Mutating a nanobody against a DUF4019 protein

The starting design is a 124-residue nanobody set against a DUF4019 domain-containing protein from Gammaproteobacteria. All structures and binding changes here are computed, not measured in the lab.

Target: MKWVTVFLMSICSTLVYADSLLETSTEWLKLLDARAYRDGWNAAAPLLQSQVTEYEWATSVQAVRNPLGTLTARHLIKSTDHHELAAAPDGQYRILTFNSSFENKATATETVVLSKVNGQWLPAGYFVK

Starting nanobody: QVQLVESVGGLVQPGDSLRLSCAASGPTFSEFNSAWFRQVPGKEREFVSHINFVGITDYADSVEGRFTISRDSAKRTVYLQMNTLAPEDTAAYYCAAGSLLVGNIGSESSYQSWGQGTLVTVSS

In silico complex, binder last:
Amino acid sequence: MKWVTVFLMSICSTLVYADSLLETSTEWLKLLDARAYRDGWNAAAPLLQSQVTEYEWATSVQAVRNPLGTLTARHLIKSTDHHELAAAPDGQYRILTFNSSFENKATATETVVLSKVNGQWLPAGYFVK
Amino acid sequence: QVQLVESVGGLVQPGDSLRLSCAASGPTFSEFNSAWFRQVPGKEREFVSHINFVGITDYADSVEGRFTISRDSAKRTVYLQMNTLAPEDTAAYYCAAGSLLVGNIGSESSYQSWGQGTLVTVSS
Repeated sequence: MKWVTVFLMSICSTLVYADSLLETSTEWLKLLDARAYRDGWNAAAPLLQSQVTEYEWATSVQAVRNPLGTLTARHLIKSTDHHELAAAPDGQYRILTFNSSFENKATATETVVLSKVNGQWLPAGYFVK
Repeated sequence: QVQLVESVGGLVQPGDSLRLSCAASGPTFSEFNSAWFRQVPGKEREFVSHINFVGITDYADSVEGRFTISRDSAKRTVYLQMNTLAPEDTAAYYCAAGSLLVGNIGSESSYQSWGQGTLVTVSS
């Protein structure tokens, strides 16, 4: 007359979640790390592509990244939602902030802006501090 | 050709507040990233604050907690609220604007449009 209660519900209710935002940002940043700046432009959101040509983008990213030297570390520290209508078109935006280190800059903050386009998150900006 | 015009600065006492504004004009509103820089006579121009096109703000360590950058997109105007002013804040203040391009936000080369500057003097 006895039956054993299953204890599996003490509940590792940890959702296994693939962070598509982090994956998207990291894959895009790898293109910049490899100096594949044209591929970075081609993978970017229409918002970024409408503001600059592929050549202007590559020239600008090179000017930012060349003085830094090679990446030595990168860690995501913040991810935030934004629906602000400031100077940007209406839409959904996510901001990923990284603490990063480079050969010639031991402490840097990298910011990747993502824009949602047709259900997909695409890169729309890159800033270093 | 975006044109930037700062408000008139001023002479204030230590501990006072002052708000600067930077109005943008021109054929398009394509300048999405805005910043303030300042220059103390005899020193290099230095970064003060930045606001990106989605409203994320950044500050130089020397002003964080005292200064606030904000934007009114309807007025095409960026503001710098400066609280608890000290004599070391005496400088010419410049607003700057840049596109969505990648940039080092602390670098002058990231900004394509500049105001003519406005003097803020905090008496000692």

Numbering runs sequentially along each chain, without an antibody scheme. The nanobody's CDR3 loop forms backbone hydrogen bonds with target strand residues Tyr126 and Val128, while its Val102 meets a helix. In CDR2, Phe53, Val54 and Ile56 cover target Ala88, Tyr93, Ile95 and Val113, and Asp58 forms a salt bridge with target Lys129. Each variant is built from and compared with the reference, the best design so far.

1. Q: What do L100V and V102N do in CDR3? A: The variant underperforms in silico and is dropped. In the reference, Leu100 only grazes target Phe127, while Val102 rests against target Trp57, Val61 and Tyr126. Polar asparagine probably suits that hydrophobic patch poorly, but the variant cannot be placed reliably, and neither mutation is tested alone.

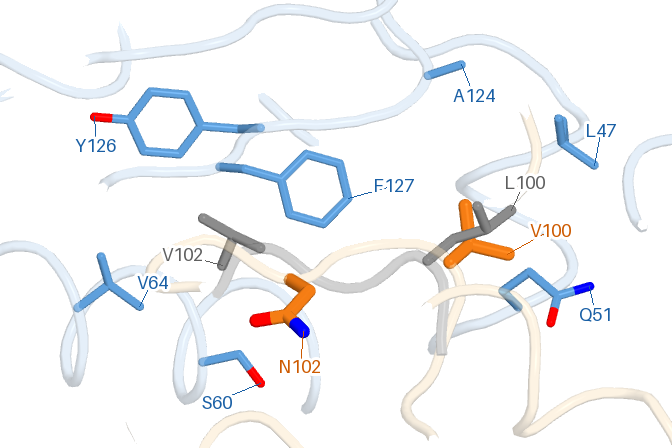
V102N and L100V overlaid on the reference pose near target Val64, Tyr126 and Phe127, with old side chains gray, new ones orange and target residues blue. Each close-up shows one of several predicted models, with close polar atoms joined by dashes; the text counts only contacts that most of the models share.

2. Q: How does G103A fare in CDR3? A: It is predicted to be beneficial and becomes the reference. Ala103 keeps glycine's backbone hydrogen bonds to target Tyr126 and Val128 and adds packing against Phe127. The methyl group plausibly fills a small gap and steadies the loop. Binder Asn52, Phe53 and Asn104 also gain contacts.

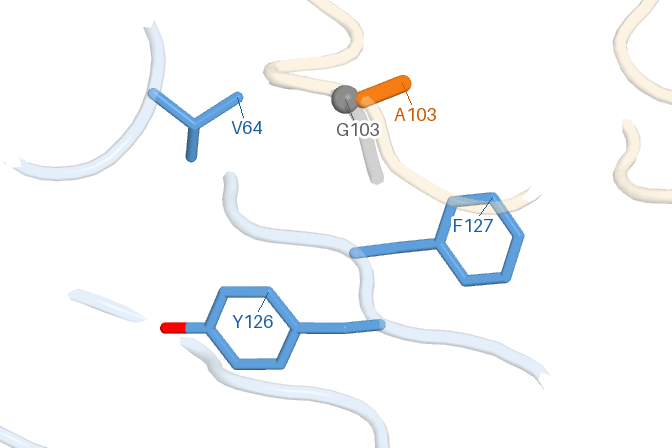
G103A beside target Val64, Tyr126 and Phe127.

3. Q: What follows from F53S in CDR2? A: It is predicted to be severely damaging, so the reference stays. Phe53 lies against target Ala88, Tyr93, Val113 and Phe127, with a backbone hydrogen bond to Ala87. Serine merely brushes target Leu85 and Ala86, probably leaving a hydrophobic hollow unfilled.

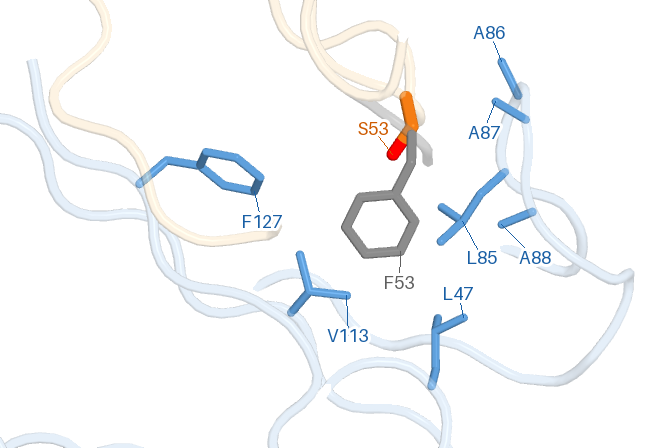
F53S among target Leu85, Ala88, Val113 and Phe127.

4. Q: What about F53W with F32S in CDR1? A: The pair underperforms in silico and is discarded. Ser32 loses phenylalanine's contacts with target Gln51 and Ala88. Trp53 touches target Leu47 and Ala88 but gives up Tyr93, Val113, Phe127 and the hydrogen bond to Ala87. The larger ring may fit badly, though either mutation could be responsible.

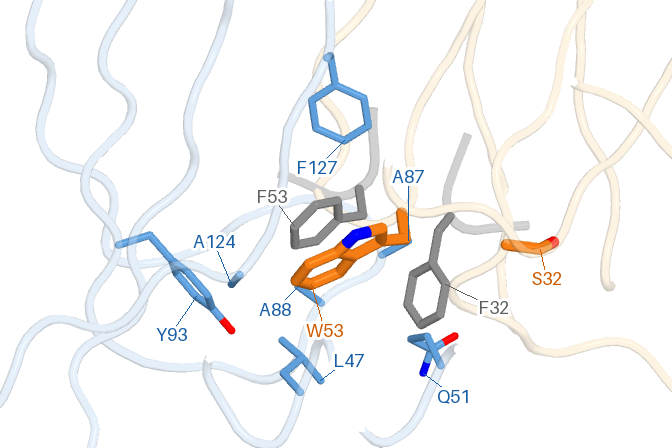
F53W and F32S near target Leu47, Gln51 and Ala88.

5. Q: How do L101F and I105V fare in CDR3? A: Together they are predicted to be advantageous, and both are carried forward. Phe101 keeps leucine's contacts with target Leu47, Leu48, Gln51 and Tyr126 and also reaches Val52. Val105 retains the backbone hydrogen bond to target Val128 and contact with Lys129, while trading packing on Phe127 for Val128. Fuller coverage of the helical patch may help, but this variant does not separate the mutations.

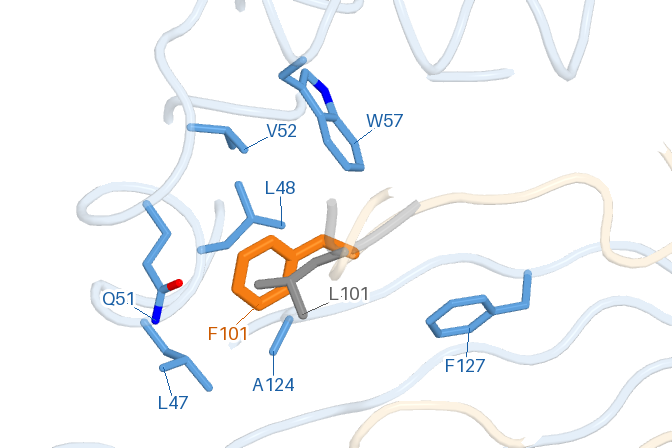
L101F beside target Leu47, Leu48, Gln51 and Val52.

6. Q: What does F32Y do in CDR1? A: It is predicted to be neutral and is not adopted. Phe32 touches target Ala87, whereas tyrosine finds no lasting partner, suggesting that this contact matters little.

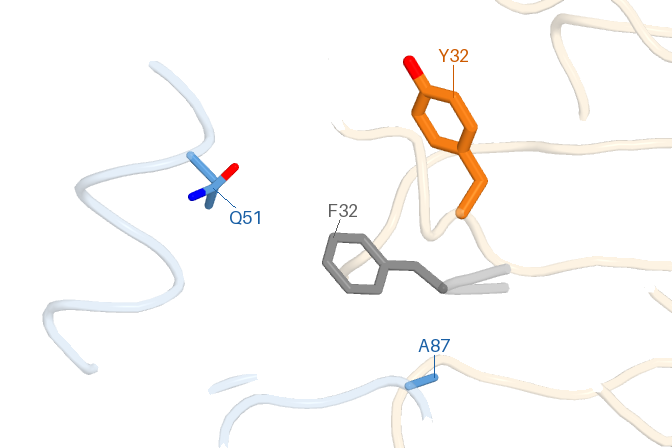
F32Y near target Gln51 and Ala87.

7. Q: What is the effect of F101A? A: The mutation is predicted to be deleterious, and Phe101 stays. Alanine preserves the backbone hydrogen bond to target Tyr126 but loses Leu47, Leu48, Gln51 and Val52. Side-chain packing here therefore seems to contribute beyond the backbone pairing.

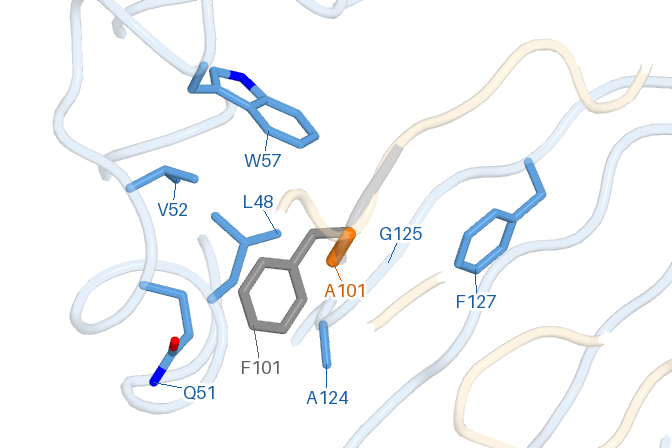
F101A near target Leu48, Gln51 and Val52.

8. Q: What happens with F53D and I56V in CDR2? A: The variant underperforms badly in silico and is set aside. In the reference, Phe53 contacts target Ala88, Val113 and Phe127, and Ile56 contacts target Ile95. The variant has no dependable pose to inspect. Burying a charge among nonpolar groups is a likely cost, though shortening Ile56 may contribute.

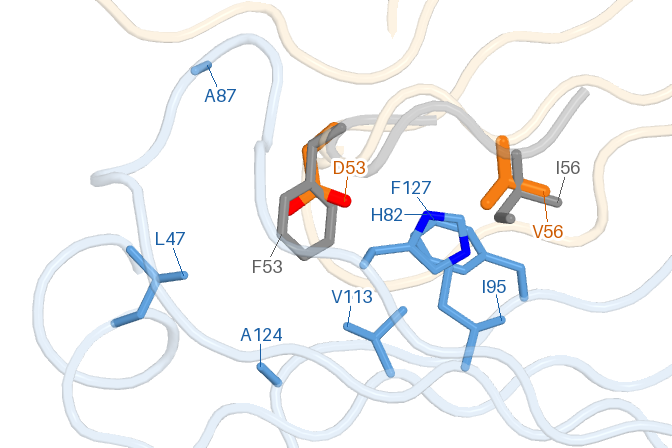
F53D and I56V near target Ile95, Val113 and Phe127.

9. Q: How does F53L with A103V compare? A: This pair is predicted to be strongly deleterious, leaving the reference unchanged. Leu53 touches target Leu85 and Phe127 but loses Ala88 and Val113. Val103 keeps its hydrogen bond to target Val128 but loses the one to Tyr126, along with packing on Phe127. Branched valine may crowd the paired backbones, although leucine could share the blame.

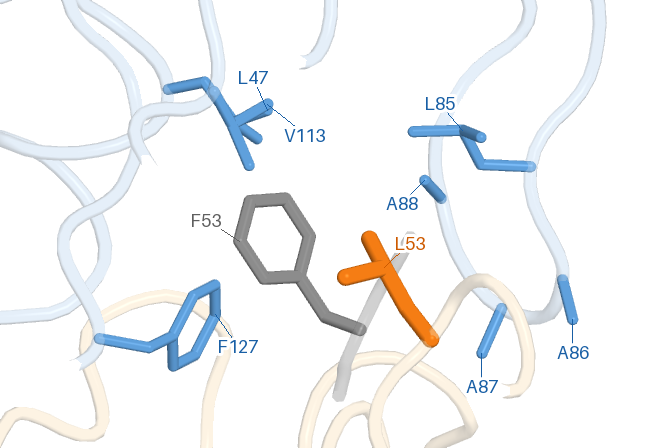
F53L among target Leu85, Ala88, Val113 and Phe127.

10. Q: What if F32Y accompanies N52D in CDR2? A: The combination is predicted to be highly damaging and is dropped. Tyr32 only skims target Ala87, Asp52 sits against target Phe127 as asparagine does, and binder Tyr59 loses its hydrogen bond to target Lys129. Since F32Y alone appears neutral, N52D is the likelier cause, perhaps because a carboxylate is costly to bury against an aromatic ring.

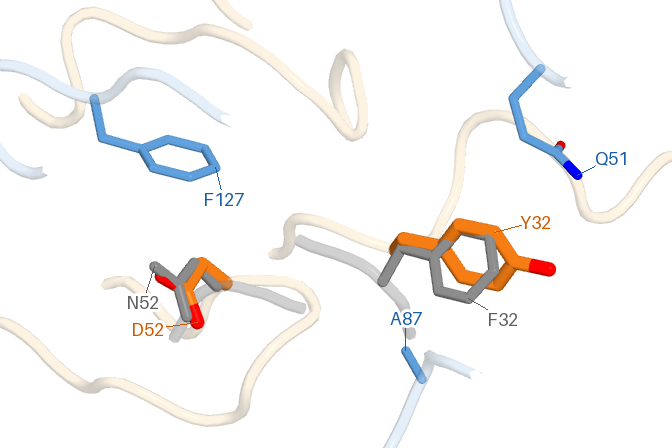
F32Y and N52D near target Gln51, Ala87 and Phe127.

11. Q: What comes of N33S in CDR1 with L100P in CDR3? A: The variant outperforms the reference in silico and replaces it. Asn33 had rested on target Phe127 and Leu100 on target Gln51, yet both replacements only graze Phe127. Binder Phe53 meanwhile exchanges target Phe127 for Leu47. These contacts do not explain the gain; proline may stiffen the loop, but its effect is not isolated.

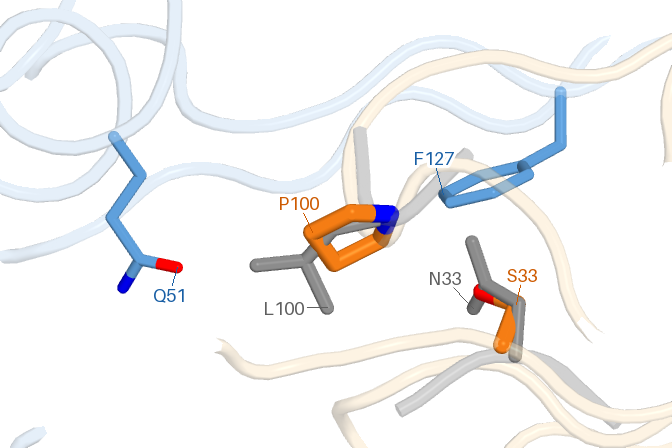
L100P and N33S near target Gln51 and Phe127.

12. Q: What does F32Y do alongside V54A in CDR2? A: The pair is predicted to be deleterious and is not kept. Neither ring at binder position 32 holds a lasting contact. Val54 nestles against target Ala88, Tyr93 and Val113, whereas alanine scarcely reaches Leu85 and Val113, making lost packing the likely cause.

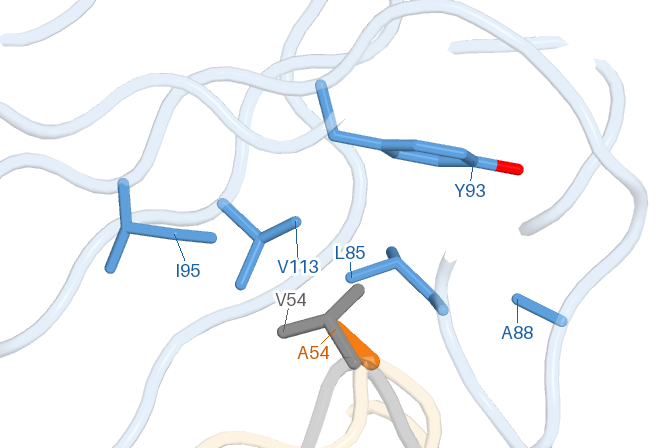
V54A beside target Ala88, Tyr93 and Val113.

13. Q: And V54A with S34M in CDR1? A: This variant also underperforms in silico, so the reference stands. Neither Ser34 nor Met34 steadily engages the target. Ala54 meets target Leu85 but again gives up valine's packing. Two setbacks sharing V54A suggest that alanine is too small here, although it is never tested alone.

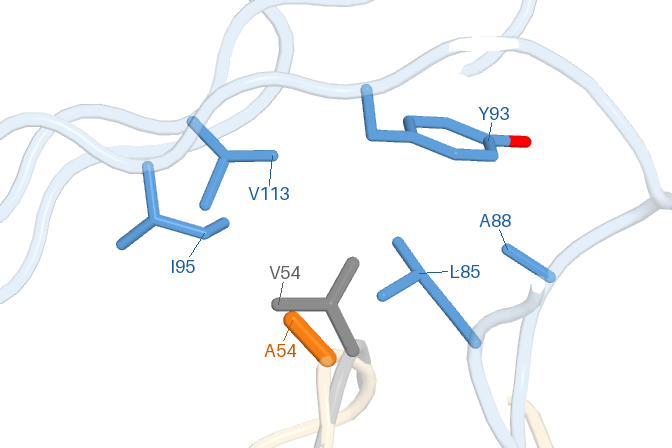
V54A near target Leu85, Tyr93 and Val113.

14. Q: How does A103L fare? A: It is predicted to be severely damaging, and Ala103 is retained. Alanine sits against target Phe127, between backbone hydrogen bonds to Tyr126 and Val128. With leucine, no trustworthy arrangement emerges. The space probably admits a methyl group but little more.

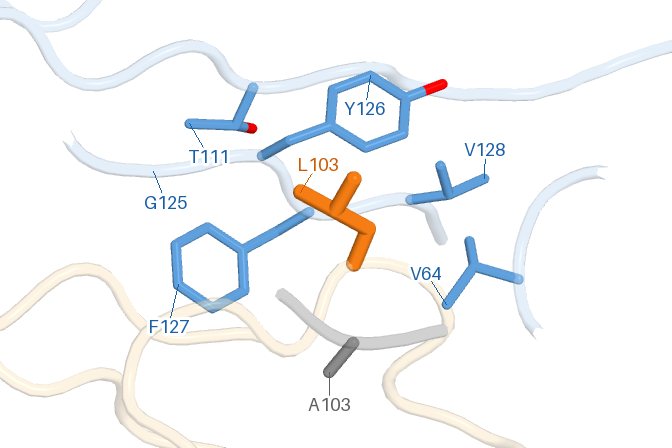
A103L overlaid on the reference pose near target Tyr126, Phe127 and Val128.

15. Q: What does G106D do in CDR3? A: It is predicted to be tolerated, with no clear gain, and is not adopted. Gly106 has no stable contact, and aspartate only brushes target Lys105 and Lys129. The charges are complementary, but such glancing contact probably offers little.

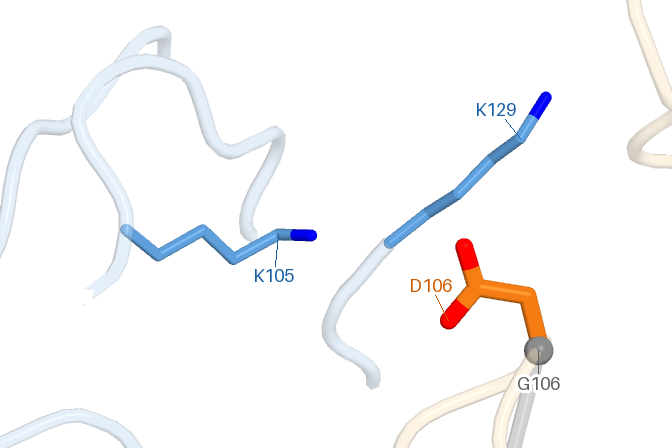
G106D near target Lys105 and Lys129.

The best design is variant 11, which carries N33S, L100P, L101F, G103A and I105V. It far outperforms the start in silico, with a confidently predicted interface.

Final nanobody: QVQLVESVGGLVQPGDSLRLSCAASGPTFSEFSSAWFRQVPGKEREFVSHINFVGITDYADSVEGRFTISRDSAKRTVYLQMNTLAPEDTAAYYCAAGSPFVANVGSESSYQSWGQGTLVTVSS

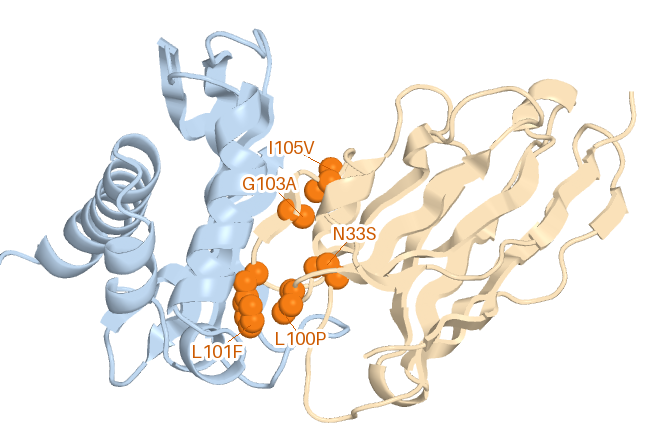
The final complex, with the target pale blue, the binder pale orange and side chains that differ from the start as orange spheres.

The predictions favor a binder whose CDR3 backbone, at positions 101, 103 and 105, pairs with target Tyr126 and Val128. Along that stretch they prefer a large hydrophobic side chain such as Phe101, probably a nonpolar one such as Val102, and alanine at 103 beside target Phe127. In CDR2 they favor Phe53 and Val54 over target Tyr93 and Val113, with uncharged Asn52 against target Phe127. The salt bridge from binder Asp58 to target Lys129 persists, though its value is untested. Binder positions 32 and 106 appear more forgiving. The changes to avoid, on these predictions, are extra bulk at 103, trimming 101 or 54 to alanine, negative charge at 52, and replacing Phe53, since every variant that replaces it underperforms.